Client: Which surface of this ASCH domain-containing protein does the nanobody cover?

The target sequence: MLTEKPIIEREKPPKRLRFADPLPELVLSGEKNATWRIDDDKNLQIGDILSLQRMDDTEFGRAEVTGIKDTKFGELTEEDKIGHEKFLSDDDMLRTYSDYYNRAVFLDTSLKIVRFELK

The starting nanobody: QVQLVESGGGLVQPGGSLRLSCAASGSVSNLVTMGWYRQAPGEQRESVASMLGSSYIWYADSVKGRFTISRDNAKNTVALQMNSLKPEDTAVYYCHAVQSRNRDEILYWGQGTQVTVSS

Predicted structure:
């Protein structure tokens, strides 16, 4: 017989990531399998389980972190950009991340590339 | 708070065109996503087109090549040019926007504008 919820409380809960439209659709289609994070306050690590959520906090999927790379916006390679939504220019990219974080973002700003695979 | 107001809906014959517009007002800084959903009677609301940031554009497969989304960031408006309209495009079209402030995202919806494609 399965045990009650209290045993589940001893396991590490999934880490929550929220995605603005249309990013959930890109994840579900397989076109998006990476997210870029400034100042990763969740300390995402390979093997972490993610709860992927829409902006209304409904979960649309679960994923496992499969890759981690620290870099800078000005040092992103073409390989780094595979599986991430494309930007028309560096200016558009930096402005987008500046809006997400409500702070100035530059080519020498650090970011963590987090790759994941839907479960 | 952000208020979204749609305009431009109406009745059109198959093969015709309409242009929808959505104006955001109020505290309109940091609108990371603006876009369009639609809902036909008895169906769930579905995403039609979105702009993330100033240049990343996404379209649902059902509208690619017929619909064009654009934003005017100075006026905080988003528009949807709908060409080659089909009866299956009949729906209420909703503007949506996501505002981000220090990684705290808020989703807004307009009240909708009716598009009817009928001979």

Consultant: It covers a patch of helices and loops, where the target's nonpolar Pro22, Leu23 and Met55 and aromatic Tyr100 lie among charged residues such as Arg18, Asp21, Glu85 and Asp92. All structures and effects on binding here come from prediction, not from laboratory measurement. Numbering runs sequentially along each chain, without an antibody scheme. Each step mutates the nanobody and is compared with the parent sequence, the best design up to that point.

Client: What happens with Tyr56 to Glu, in CDR2?

Consultant: The modelled interface deteriorates sharply. The tyrosine rests against the target's Pro22, Leu26 and Glu85, whereas with glutamate the model cannot place the nanobody reliably. A negative charge probably suits neither the nonpolar surface nor the neighbouring acid. Tyr56 stays.

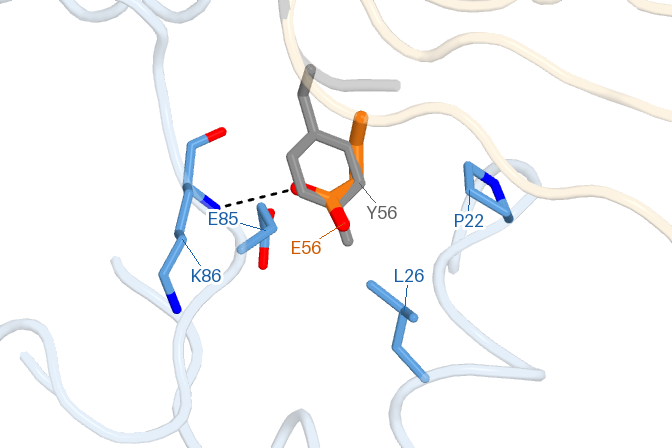
Tyr56 to Glu near the target's Pro22, Leu26 and Glu85, with the old side chain gray, the new one orange and target residues blue. In every panel, a dashed line is a polar contact in that particular model; some don't hold up in repeat predictions, and the text doesn't count them.

Client: And Leu31 to Ile, in CDR1?

Consultant: That is a predicted gain, and Ile31 enters the parent sequence. Leucine has no consistent partner, and isoleucine only grazes the target's Asp99. Elsewhere, the binder's Asn30 and Leu52 reach the target's Asn102 and Thr96, while its Thr33 and His96 loosen their hold on Asp21. The effect may be indirect, through the shape of the loop.

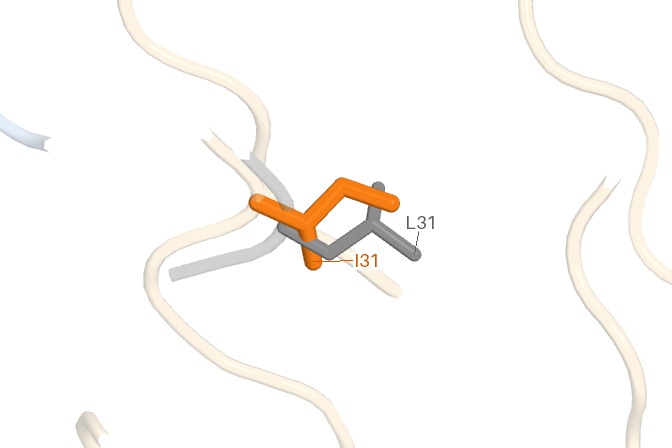
Leu31 to Ile, with no target residue near enough to be drawn.

Client: What about Ser100 to Gly together with Glu105 to Leu, in CDR3?

Consultant: The modelled interface improves, and both are carried forward. Glycine gives up the serine's hydrogen bond to the backbone of the target's Tyr100. Leucine keeps the glutamate's backbone hydrogen bond to the target's Arg18 and its contact with Met55, and also reaches Tyr100. The binder's Thr33 and His96 recover their hold on Asp21. A nonpolar side chain plausibly suits the space between a methionine and an aromatic ring, but the credit belongs to the pair.

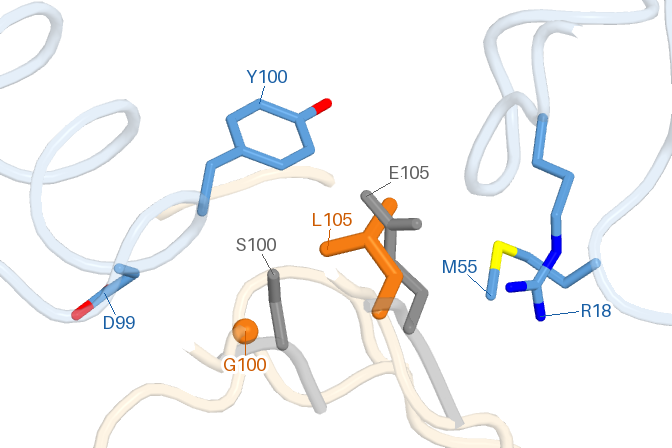
Ser100 to Gly and Glu105 to Leu, with the target's Arg18, Met55, Asp99 and Tyr100.

Client: Suppose the binder's Asn102 goes to Gly?

Consultant: Predicted binding is essentially unchanged, so the parent sequence stands. This CDR3 asparagine only brushes the target's Tyr101 and Asn102, and glycine is similarly peripheral. The side chain seems to contribute little.

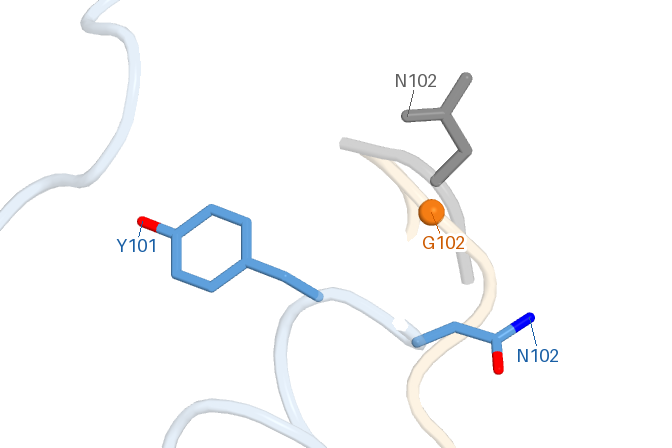
The binder's Asn102 to Gly, beside the target's Tyr101 and Asn102.

Client: How does Asn30 to Ser fare, in CDR1?

Consultant: There is no clear predicted gain or loss, and Asn30 remains. Both residues lie against the target's Asp99 and Asn102. Serine adds a hydrogen bond to the latter, but a bond at the edge of an interface may do little more than replace one to water.

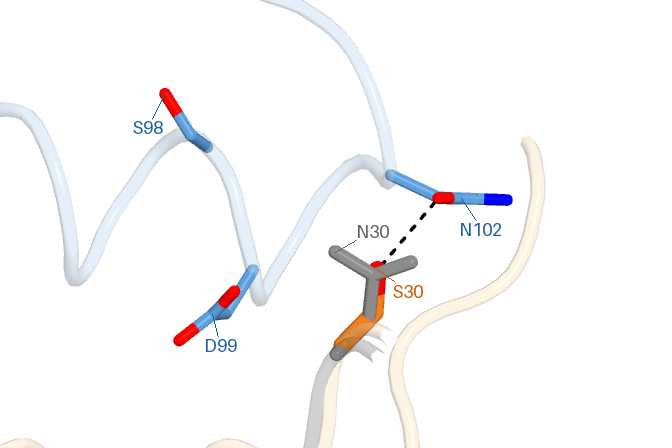
Asn30 to Ser, with the target's Ser98, Asp99 and Asn102.

Client: What does Gly100 to Ser do in combination with Arg103 to Gly?

Consultant: The pair is predicted to destabilize the complex greatly, and is dropped. Serine makes hydrogen bonds to the backbone of the target's Asp99 and Tyr100. Glycine, however, replaces none of the arginine's salt bridges to the target's Asp39 and Asp41, or its hydrogen bond to the Asp39 backbone. The binder's Asp104 also loses its salt bridge to Arg18. Removing a positive charge from an acidic loop is the likelier cause, though this step does not separate the mutations.

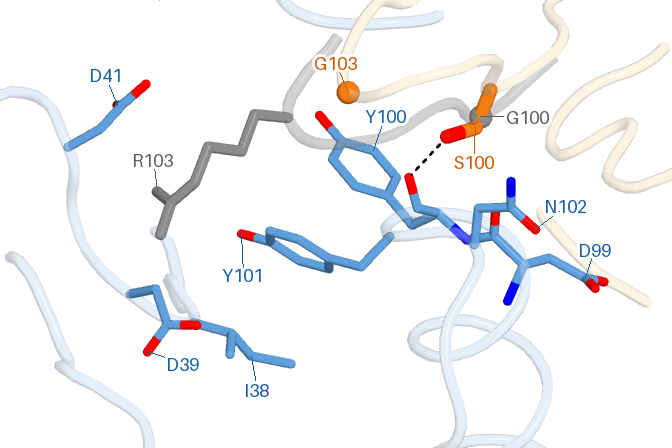
Gly100 to Ser and Arg103 to Gly, with target residues including Asp39, Asp41, Asp99 and Tyr100.

Client: And Leu52 to Phe, in CDR2?

Consultant: By the model, this version is less likely to bind, so leucine stays. Leucine touches the target's Leu23 and Tyr100. Phenylalanine keeps Leu23 and picks up Pro22 and Thr96, but leaves Tyr100. Both are hydrophobic, so the larger, rigid ring may simply be a poorer shape for this spot.

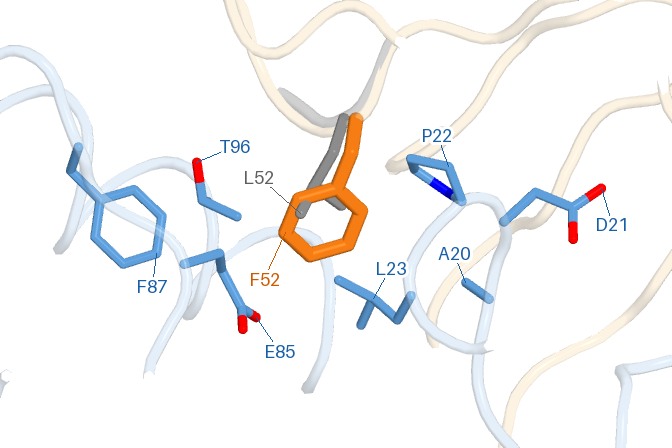
Leu52 to Phe, among target residues including Pro22, Leu23 and Thr96.

Client: What if Leu52 to Phe comes with Arg101 to Lys, in CDR3?

Consultant: The result is a predicted loss, and neither is kept. The ring spreads over the target's Ala20, Pro22, Leu23, Glu85 and Thr96, again without Tyr100. Lysine only skims the target's Asn102, where arginine also skims Tyr100 and Tyr101. Touching more of the target does not guarantee a better fit.

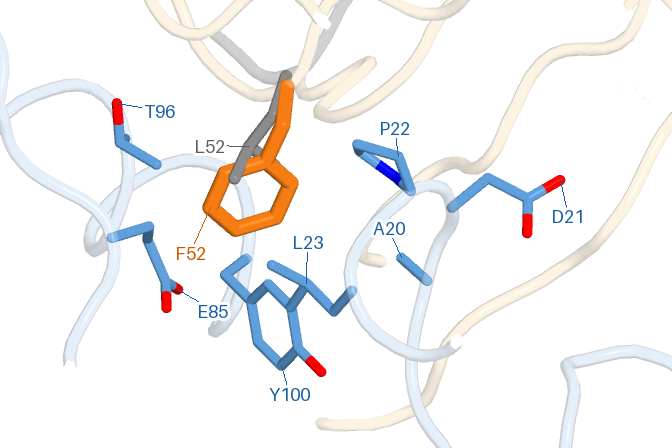
Leu52 to Phe, with the target's Ala20, Pro22, Leu23, Glu85, Thr96 and Tyr100.

Client: And Arg101 to Lys alone?

Consultant: Predicted binding stays about level, and the parent sequence keeps arginine. Both side chains are positive, and neither does more than brush the target around its Asn102. That points to the phenylalanine as the source of the loss in the previous step.

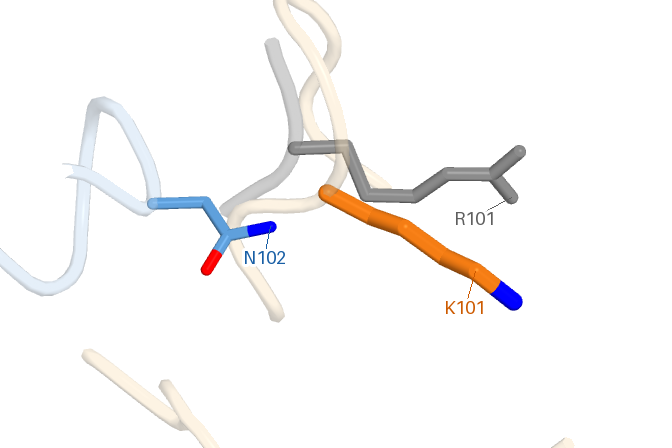
Arg101 to Lys, near the target's Asn102.

Client: What comes of Ile31 to Thr?

Consultant: Predicted binding is reduced, so Ile31 stays. Either residue makes only glancing contact with the target's Asp99, which explains little. Nearby, the binder's Asn30 loses the target's Asn102, and Thr33 loses its hydrogen bond and contact with Asp21. Threonine branches like isoleucine but is smaller and polar, so CDR1 may need both that shape and nonpolar bulk.

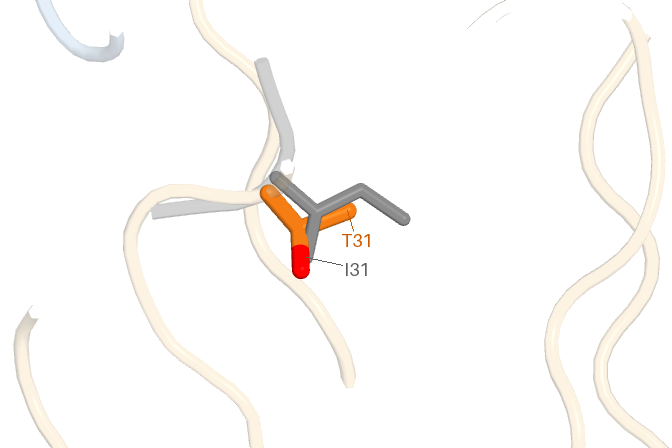
Ile31 to Thr, with no target residue within drawing range.

Client: How about Val32 to Ala in CDR1, plus Ser54 to His in CDR2?

Consultant: Together they bring a large predicted loss and are discarded. Valine lies against the target's Asp99 and Tyr100, while the shorter alanine reaches only Tyr100. Histidine bonds to the target's Asp92 through its own backbone, in place of the serine's hydrogen bond. The binder's Thr33 and His96 also lose their hydrogen bonds to Asp21. Either mutation, or both, could be unseating the loops.

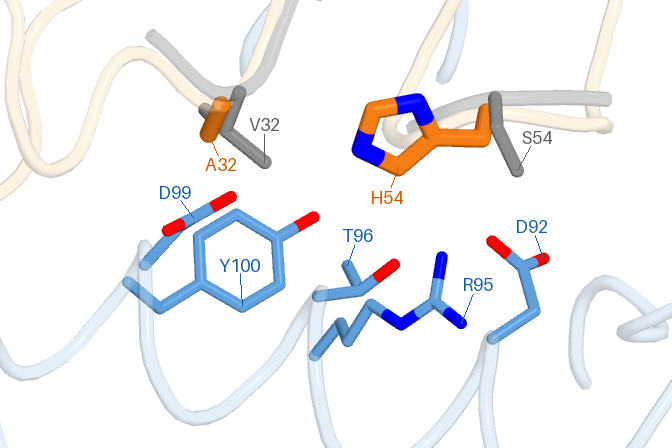
Val32 to Ala and Ser54 to His, with target residues including Asp92, Asp99 and Tyr100.

Client: What is the effect of Asn30 to Asp?

Consultant: The modelled interface holds roughly steady, and the mutation is not adopted. Aspartate keeps the contacts with the target's Asp99 and Asn102, although it puts a negative charge near Asp99. Water may screen the repulsion. Asparagine, serine and aspartate all fare similarly here.

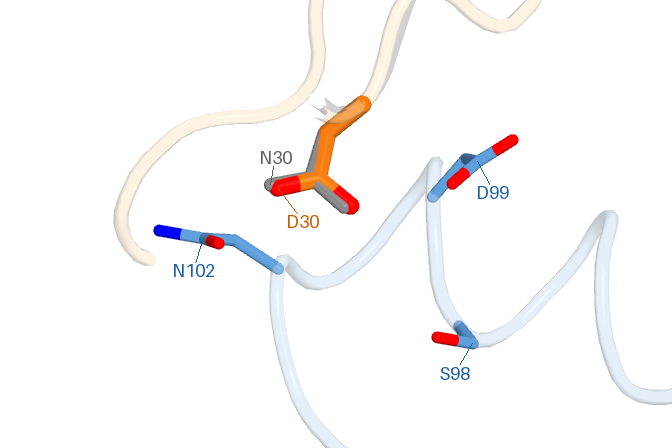
Asn30 to Asp, beside the target's Ser98, Asp99 and Asn102.

Client: And Ser55 to Asp in CDR2, with Leu107 to Met in CDR3?

Consultant: This combination is predicted to destabilize the complex, so the parent sequence is retained. Aspartate still touches the target's Leu88, but replaces the serine's hydrogen bond to Asp92 with a like charge beside it. Methionine meets the target's Met55 and Asp56 just as leucine does. Repulsion is the more plausible explanation, although neither mutation appears alone.

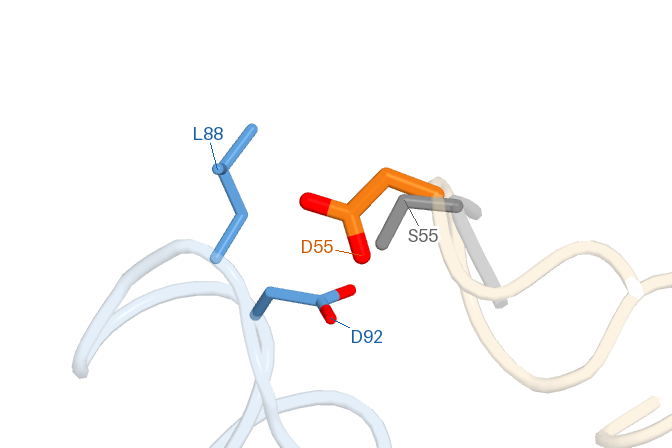
Ser55 to Asp, with the target's Leu88 and Asp92.

Client: What happens with Tyr56 to Ile?

Consultant: The nanobody is more likely to bind, by the model, and Ile56 joins the parent sequence. Isoleucine keeps the target's Pro22 and Glu85 and exchanges Leu26 for Phe87. The binder's Ser55 now also meets Phe87 and hydrogen-bonds to the Leu88 backbone, while Leu52 reaches Pro22. A compact nonpolar residue may let CDR2 settle closer. The gain comes even though Ser54 loses its hydrogen bond to Asp92, and Arg103 its salt bridge to Asp41.

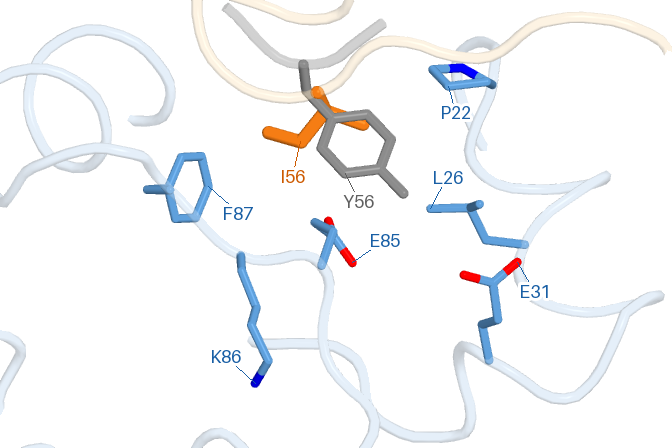
Tyr56 to Ile, among target residues including Pro22, Leu26, Glu85 and Phe87.

Client: And Ile56 to Val?

Consultant: It makes little difference to predicted binding, and isoleucine is retained. Valine, one carbon smaller, still touches the target's Pro22 and Glu85 but not Phe87. Direct contact with Phe87 therefore seems dispensable, and a compact, branched hydrophobic side chain appears to be enough.

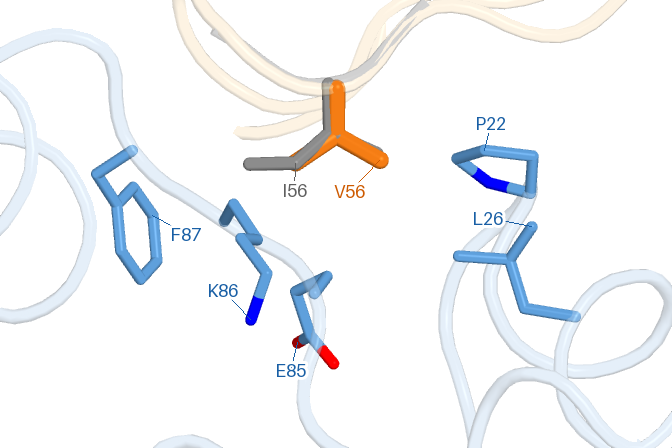
Ile56 to Val, with target residues including Pro22, Glu85 and Phe87.

Client: What about Ser50 to Val in CDR2, along with Leu107 to Phe?

Consultant: The modelled interface deteriorates badly, and both are left out. Serine sits lightly beside the target's Asp21 and Pro22, whereas valine presses against Pro22. Phenylalanine keeps the target's Met55 but loses Asp56. The binder's Thr33 and framework Tyr37 lose contact with Asp21, including the Thr33 hydrogen bond. Added bulk at either position could be pushing the surfaces apart.

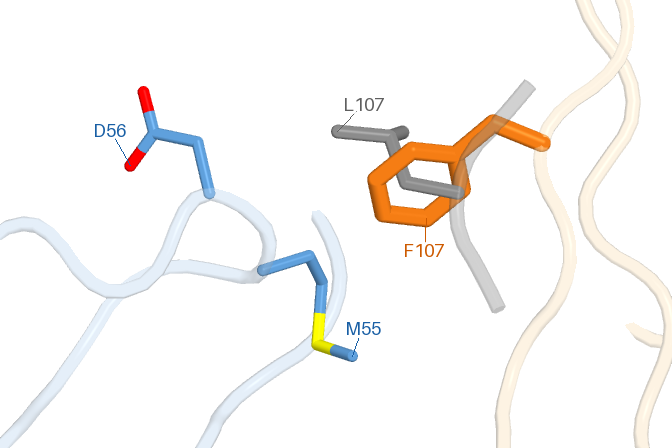
Leu107 to Phe, with the target's Met55 and Asp56.

Client: How does Ser54 to Asn turn out?

Consultant: Predicted binding is about the same, so serine stays. In this parent sequence it only grazes the target's Leu88 and Asp92, and asparagine does likewise. Either small polar residue seems acceptable.

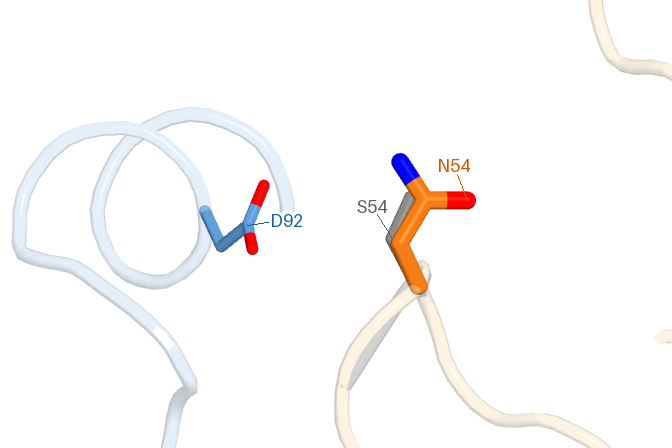
Ser54 to Asn, near the target's Asp92.

Client: Which design comes out best overall?

Consultant: The one carrying Leu31 to Ile, Tyr56 to Ile, Ser100 to Gly and Glu105 to Leu. It shows a large predicted gain over the start, and its interface is modelled with confidence.

Its sequence is: QVQLVESGGGLVQPGGSLRLSCAASGSVSNIVTMGWYRQAPGEQRESVASMLGSSIIWYADSVKGRFTISRDNAKNTVALQMNSLKPEDTAVYYCHAVQGRNRDLILYWGQGTQVTVSS

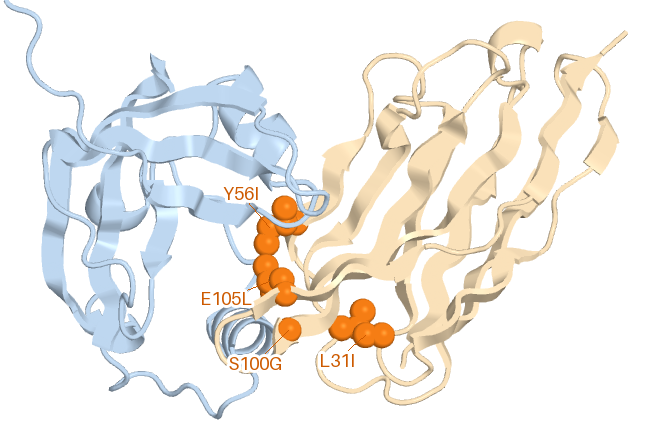
The whole final complex, with the target pale blue, the binder pale orange and side chains that differ from the start as orange spheres.

Client: So what does this target want from a binder?

Consultant: The predictions favor polar anchors with well-fitted nonpolar residues between them. The binder's Thr33, Tyr37 and His96 hydrogen-bond to the target's Asp21, and Ser55 to Asp92. Its Arg103 pairs with the target's Asp39, and Asp104 with Arg18. These roles rest on modelled contacts and paired mutations.

For nonpolar contact, the predictions favor the binder's Leu52 and an isoleucine or valine at 56 against the target's Pro22 region, Val32 against Tyr100, and Val98, Leu105 and Leu107 around Met55. Isoleucine is preferred at binder position 31, apparently indirectly, and glycine at 100 is supported only alongside Leu105. Binder positions 30, 54, 101 and 102 tolerate the single mutations tried.

The predictions argue against glutamate at binder position 56, phenylalanine at 52 and threonine at 31. Less certainly, since these come in pairs, they warn against an acid at 55, removing Arg103, shrinking Val32 while enlarging Ser54, and adding bulk at 50 and 107 together.